# Designing a nanobody against a DUF2621 protein

A tryptophan on a helix is the lone aromatic residue in a site otherwise rich in leucine, alanine, threonine and proline. The site belongs to a DUF2621 family protein from unclassified Chloroflexota, and the sequence used may be just one domain of it. Every structure here is modelled, and outcomes reflect computed interface scores, not affinity measurements.

Target: MSEEGRSMEWDQGAERVMSALTGMVPSTLRPLAEAAAREESEAVAADRGAASVAADDVVRGWIRTTPLEQRNGLVEVIDDLGFDPELFADDLQSDEGWSEEGTRG

Starting nanobody: QVQLVESGGGLVQAGGSLRLSCAASGAFLGLKIMTWFRQAPGKEREFVAAVLTSNGVTTYLPSVKGRFTISRDNAKNTVYLQMSSLKPEDTAVYYCGGNKTVVAAGNIDIKYWGQGTQVTVSS

Modelled complex:
Amino acid sequence: MSEEGRSMEWDQGAERVMSALTGMVPSTLRPLAEAAAREESEAVAADRGAASVAADDVVRGWIRTTPLEQRNGLVEVIDDLGFDPELFADDLQSDEGWSEEGTRG
Amino acid sequence: QVQLVESGGGLVQAGGSLRLSCAASGAFLGLKIMTWFRQAPGKEREFVAAVLTSNGVTTYLPSVKGRFTISRDNAKNTVYLQMSSLKPEDTAVYYCGGNKTVVAAGNIDIKYWGQGTQVTVSS
């Protein structure tokens, strides 16, 4: 297993989700979006102690690249990809390191 | 909050070069993407180049690729745009932009903008 010189391994499902998500990005911006989303997806997988990136990690990584105020639109994207958006509710509502200040009740 | 300040614009002859700088500052400086856009009189603001602050990955408007280079100095929170082989059609106000996110619903959404620096390319 070669972790040094490369990022974590990616499941086939993870690669498929990444491809679908980046396909929605204009071609000029696609390399940037993919690089950012891969970095976040690997961080998600690493946080759960995984040896490889799974499809759910990619969805969560993509959410991390998205501003809080725009995550409503992401709910529809997640649903269209065949995931249950409720499984990502914490990620969609998280404001850690994202907004100027958290929301208040 | 986040402040972006451009500098380095000016008048240059066609074929010449300029280097623009964009310094970022502010209490909540956490920009993940820094960009350059430009706006010529009577036209909409146009994307020019972008760089990720974490790993330095870049992308460019096709018409400037090979002539312009975006780079960053994370220690100074500064982004540069090196412009070479300038053409009269590059004449515009150049804006530095940034956001704490990279991609939102398949596009780049820039939340923080500088005031702009004028670049004028004469024949």
């Amino acid at each position: 297993m070669s972790e040094e010189g490369r990022s974590m391994e990616w499941d086939q499902g993870a690669e498929r989700v990444m491809s679908a998500l980046t396909g929605m990005v204009p071609s000029t911006l696609r390399p940037l979006a993919e690089a950012a989303a891969r970095e976040e997806s690997e961080a998600v997988a690493a946080d759960r102690g995984a040896a490889s990136v799974a499809a759910d990690d990619v969805v969560r990584g993509w959410i991390r690249t998205t501003p809080l105020e725009q995550r409503n639109g992401l709910v529809e994207v997640i649903d269209d990809l065949g995931f249950d958006p409720e499984l990502f509710a914490d990620d969609l509502q998280s404001d850690e390191g994202w907004s100027e200040e958290g929301t208040r009740g | 909050q986040v402040q972006l300040v451009e500098s380095g614009g000016g008048l240059v002859q066609a074929g010449g070069s300029l280097r623009l700088s964009c310094a970022a500052s502010g209490a909540f400086l956490g920009l993940k993407i820094m960009t350059w856009f430009r706006q010529a009189p009577g036209k909409e603001r146009e994307f020019v180049a972008a760089v990720l602050t974490s790993n330095g990955v870049t992308t460019y408007l096709p018409s400037v690729k090979g002539r312009f280079t975006i780079s960053r100095d994370n220690a100074k929170n500064t982004v540069y745009l090196q412009m070479s082989s300038l053409k009269p059609e590059d004449t515009a106000v150049y804006y530095c932009g940034g956001n704490k996110t990279v991609v939102a619903a398949g596009n780049i959404d820039i939340k923080y903008w500088g005031q702009g620096t004028q670049v004028t390319v004469s024949s």

Numbering runs sequentially along each chain, without an antibody numbering scheme. All changes are in the binder. Each trial is made from and compared with the parent, the best design so far.

Initially, the binder's CDR2 loop lies against target L32, A35 and A36, and framework residue F47 rests on target T28 and L29. CDR3 reaches across to target W62, T65, P67 and Q70.

Trial 1. Problem: What does S54→T do in CDR2? Solution: The variant scores level with the parent, which stays. Both side chains hydrogen-bond to target E39, so the extra methyl group seems to matter little.

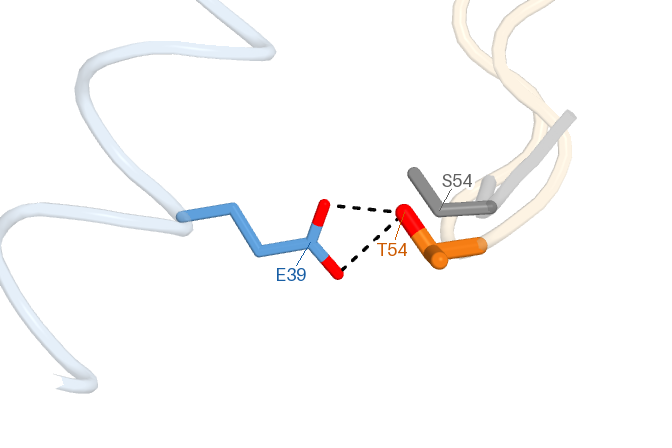
S54→T beside target E39, with the old side chain gray, the new one orange and target residues blue. Here and below, any dashes link polar atoms that lie close in one sampled model; the description keeps to bonds found in a majority of the models.

Trial 2. Problem: How does T101→P fare in CDR3? Solution: Predicted affinity is essentially unchanged, and the parent stays. Threonine touches target P67 and W98, while proline keeps only W98. Binder D109 also loses its hydrogen bond to target Q70, and the contacts do not explain why these losses cost so little.

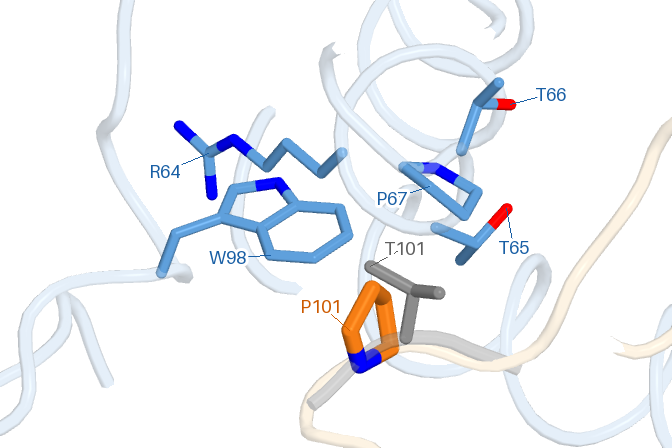
T101→P with target T65, P67 and W98.

Trial 3. Problem: What follows from S54→N and V57→K together in CDR2? Solution: The pair underperforms in silico and is dropped. In the parent, serine bonds to target E39 and valine lies against target L32 and A35. The variant has no reliable pose. A long, charged lysine may suit that nonpolar surface poorly, but neither change is isolated.

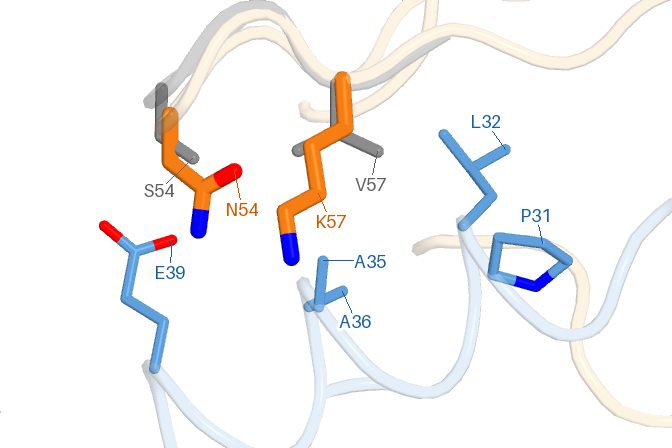
S54→N and V57→K overlaid on the parent's pose, near target L32, A35 and E39.

Trial 4. Problem: Can CDR2 take T59→L? Solution: The variant scores far below the parent. Threonine hydrogen-bonds to the backbone of target T28 and touches target L32. Leucine is bulkier and has no hydroxyl, which may be why the model cannot place this binder with confidence.

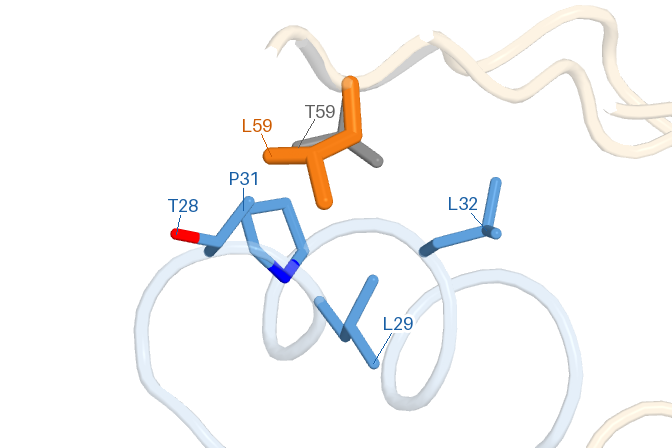
T59→L overlaid on the parent's pose, near target T28 and L32.

Trial 5. Problem: What is the effect of L52→R in CDR2? Solution: Predicted affinity decreases. Leucine covers target L32, A35 and A36, a nonpolar helix face that probably offers little to compensate for burying a charge. The arginine variant's pose is uncertain, and leucine stays.

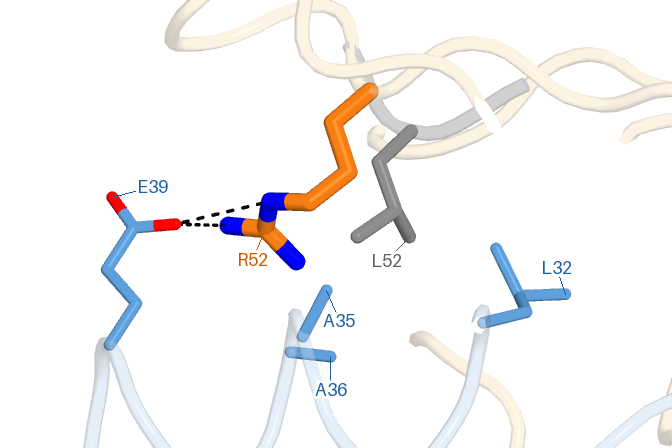
L52→R with target L32, A35 and A36.

Trial 6. Problem: How do N55→S in CDR2 and V103→L in CDR3 fare together? Solution: They outperform the parent in silico and are both carried forward. Position 55 only grazes the target, at A35 and E39 before and A35 after. Position 103 keeps its contact with target A33 and its backbone hydrogen bond to target T65, while trading target W62 for V25. Leucine may fill this space better, though the credit cannot be divided.

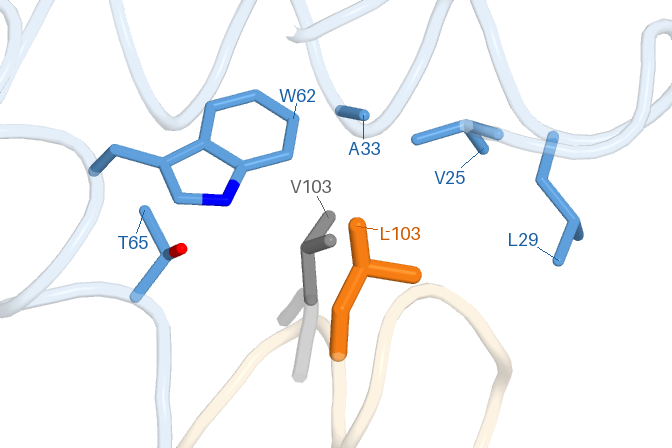
V103→L among target V25, A33, W62 and T65.

Trial 7. Problem: Does I108→L in CDR3 make a difference? Solution: The calculation shows no real preference, so isoleucine stays. Both isomers rest on target L29, which appears to accept either branching pattern.

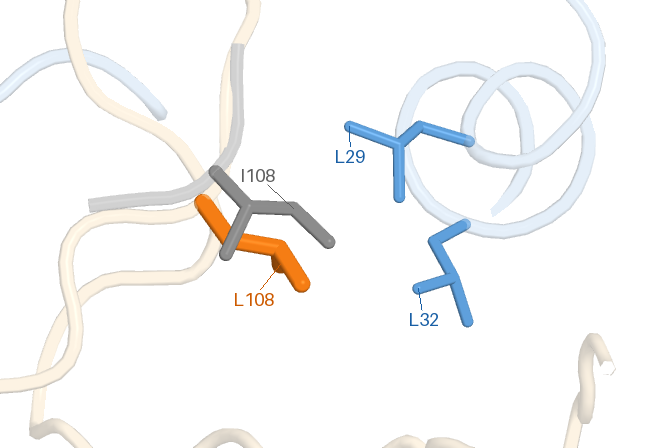
I108→L beside target L29 and L32.

Trial 8. Problem: What happens with T59→N in CDR2? Solution: The variant is predicted to bind more weakly and yields no dependable pose. Asparagine can donate hydrogen bonds, but its flat amide may not reproduce threonine's combined fit to the target's T28 backbone and L32 side chain.

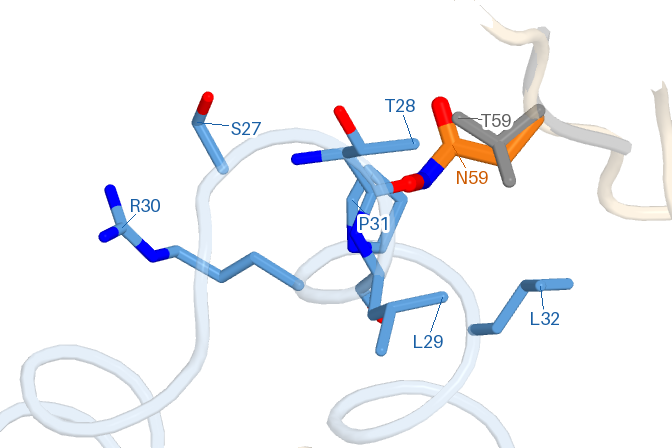
T59→N near target T28, P31 and L32.

Trial 9. Problem: How does T59→Q compare at the same position? Solution: It is disfavored by the calculation, so threonine stays. Glutamine preserves both the bond to target T28 and the contact with target L32. Elsewhere, binder V102 gains a backbone bond to target T65, but binder S54 loses its bond to target E39. The longer side chain may nudge CDR2 out of place.

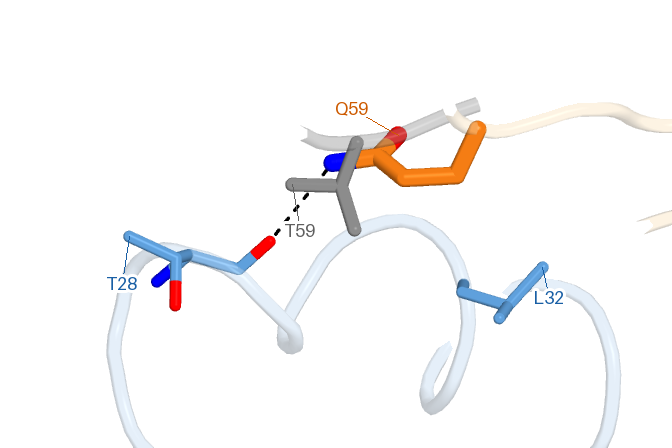
Target T28 and L32 around T59→Q.

Trial 10. Problem: What does V57→L do in CDR2? Solution: Predicted affinity decreases sharply, and the change is discarded. Valine sits against target A35, whereas the leucine variant cannot be placed reliably. Since both are nonpolar, size or shape is the likely obstacle.

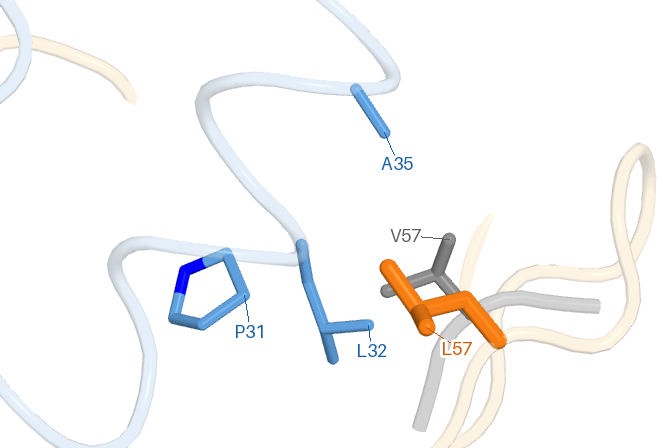
V57→L near target P31, L32 and A35.

Trial 11. Problem: What comes of G106→T in CDR3? Solution: The variant scores far above the parent and replaces it. Glycine only brushes target V25, P26 and L29, while threonine settles against target M24. Binder A104 leaves target P67, but binder L103 now packs against target T65, binder A105 makes a backbone hydrogen bond to target W62, and binder K100 forms a salt bridge with target E100. Threonine may both fill a gap and steady the loop.

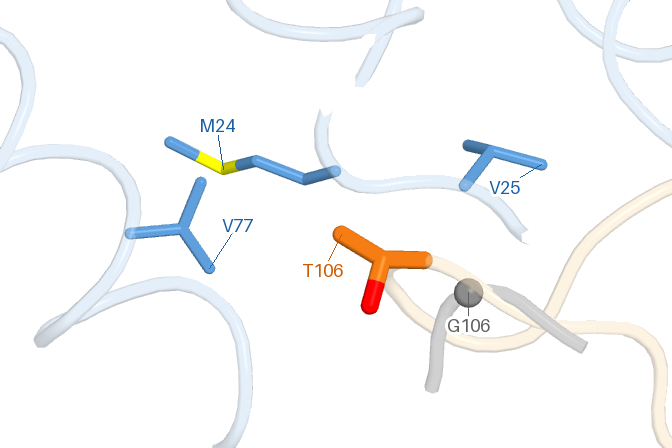
G106→T with target M24, V25 and V77.

Trial 12. Problem: What do L52→D in CDR2 and T101→Q in CDR3 do together? Solution: The pair is strongly disfavored by the calculation. Aspartate all but loses leucine's contact with target L32 and A36, and position 101 moves from target P67 to a hydrogen bond with target W98. The binder shifts, and its L103 loses target W62 and the backbone bond to target T65. A charge on the nonpolar helix face is a plausible cause, but either change could contribute.

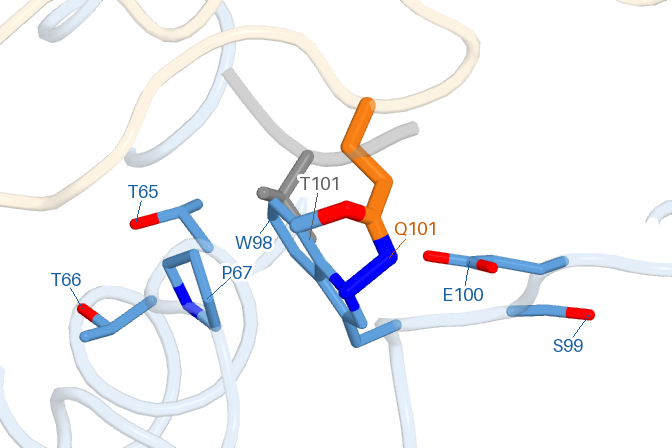
T101→Q near target P67 and W98.

Trial 13. Problem: How does CDR3 respond to D109→P? Solution: The variant is predicted to bind much more weakly. Aspartate's hydrogen bond to target Q70 gives way to a proline contact with target P67. Binder A105 also loses its backbone bonds to target W62 and T66 and its contact with target L74, suggesting that proline's rigid ring distorts the loop.

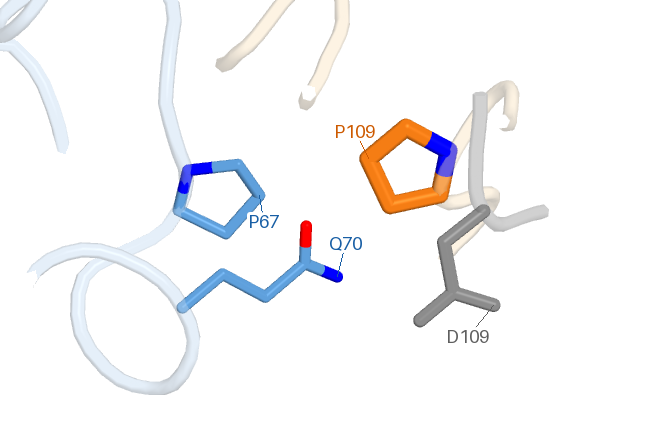
D109→P beside target P67 and Q70.

Trial 14. Problem: What is the result of L103→N in CDR3? Solution: It underperforms badly in silico. Leucine nestles among target A33, W62 and T65, with a backbone bond to T65. Asparagine ends up against target P67 instead, and the pose shifts, breaking the bond from binder A105 to target W62. This largely nonpolar recess probably has little to offer an amide.

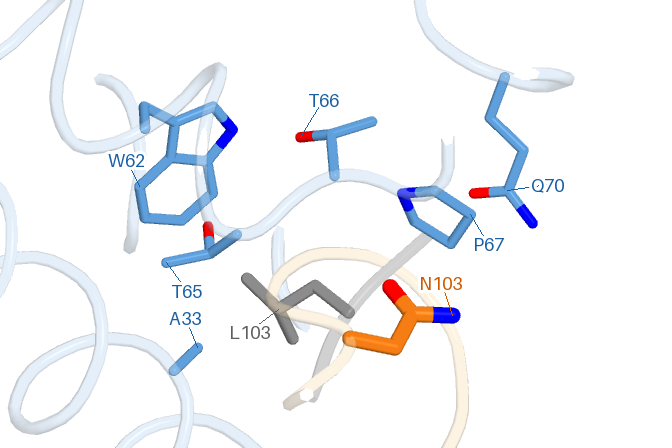
L103→N with target A33, W62, T65 and P67.

Trial 15. Problem: Does Y112→T, at the end of CDR3, matter? Solution: The variant scores far below the parent. Tyrosine only skims target E100, and threonine makes no lasting contact. Yet the binder moves, losing its K100 salt bridge and its A105 bonds to target W62 and T66. Direct contacts do not explain this, though tyrosine may support the loop's base.

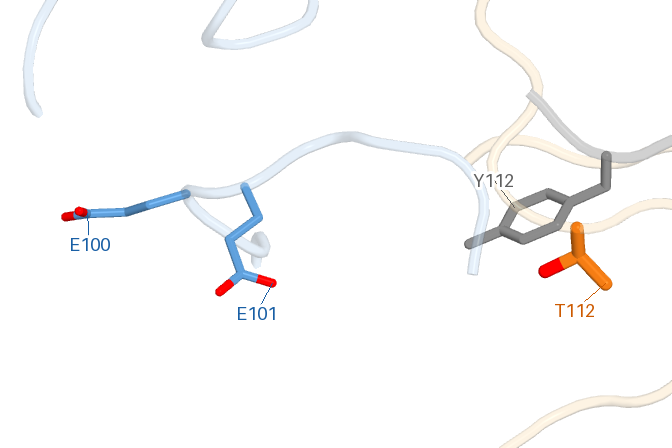
Y112→T near target E100 and E101.

Trial 16. Problem: How do K100→S and L103→G fare together in CDR3? Solution: Predicted affinity decreases steeply. Serine loses lysine's salt bridge to target E100. Glycine keeps the backbone bond to target T65 but has no side chain to lay against target A33 and W62, and binder A105 loses its bonds to target W62 and T66. The emptied recess is a likely contributor, although the two effects cannot be separated.

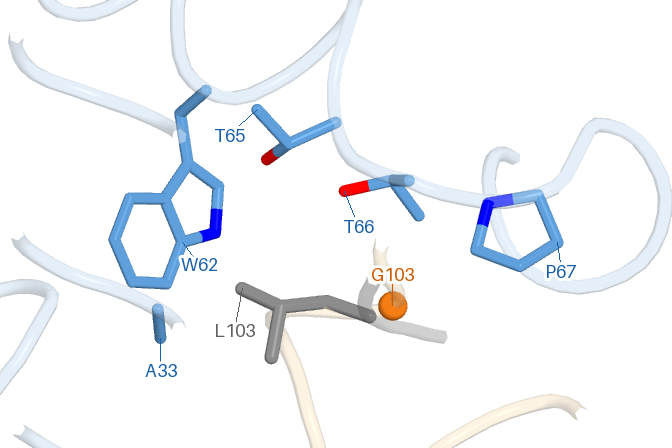
L103→G among target A33, W62 and T65.

Trial 17. Problem: What happens when T101→P is paired with K111→D in CDR3? Solution: The calculation heavily disfavors the pair. Proline gives up target P67 and only grazes target R64 and W98, while position 111 has no stable target contact before or after. The pose shifts, and the binder's K100 salt bridge and A105 bond to target W62 vanish. Reversing a charge near an acidic target may hurt, but proline's neutral result in trial 2 came from a different parent, so neither change is cleared.

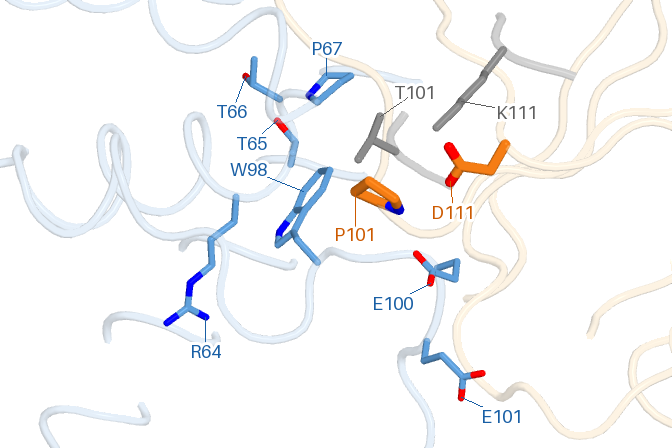
T101→P and K111→D with target R64, P67, W98 and E100.

Trial 18. Problem: What does T101→Y do in CDR3? Solution: The variant is predicted to bind more tightly and becomes the parent. Threonine touches only target P67, whereas tyrosine spreads over target T65, T66 and P67. Binder A104 also gains contact with target Q70. The broader coverage apparently outweighs losing the salt bridge between binder K100 and target E100.

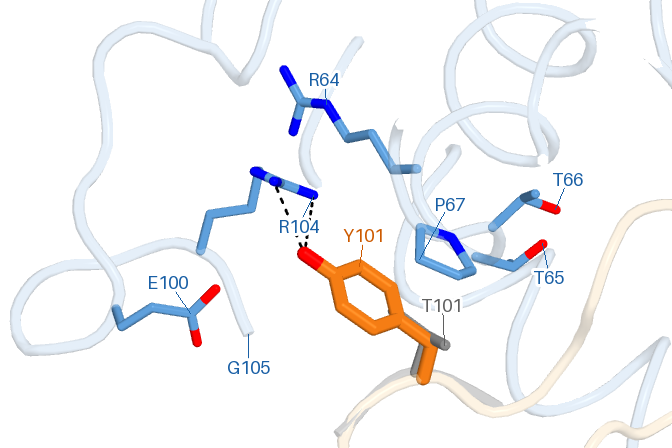
T101→Y against target T65, T66 and P67.

The best design overall carries N55→S, T101→Y, V103→L and G106→T. It scores far above the starting nanobody, and its interface is modelled with confidence.

Final nanobody: QVQLVESGGGLVQAGGSLRLSCAASGAFLGLKIMTWFRQAPGKEREFVAAVLTSSGVTTYLPSVKGRFTISRDNAKNTVYLQMSSLKPEDTAVYYCGGNKYVLAATNIDIKYWGQGTQVTVSS

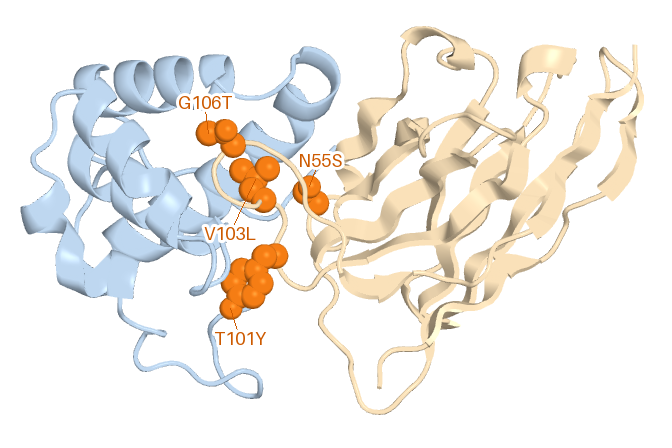
The final complex, with the target pale blue, the binder pale orange and changed side chains as orange spheres.

## What this target wants

Against the target's T28 to E39 stretch, the predictions favor compact, uncharged CDR2 side chains. Binder L52 and V57 cover the nonpolar face around target L32 and A35, and binder T59 bonds to the backbone of target T28. Serine or threonine at binder position 54 serves target E39.

In CDR3, the predictions favor tyrosine at 101 over target T65 to P67, leucine at 103 beside target A33 and W62, threonine at 106 against target M24, and isoleucine or leucine at 108 on target L29. Backbone hydrogen bonds from binder L103 and A105 to target W62, T65 and T66 appear to anchor the loop, while binder D109 bonds to target Q70. The salt bridge to target E100 looks dispensable.

The calculations argue against a charge at binder position 52, larger side chains at 57 or 59, a polar or missing side chain at 103, and proline at 109. They also favor keeping binder Y112, even though it hardly meets the target.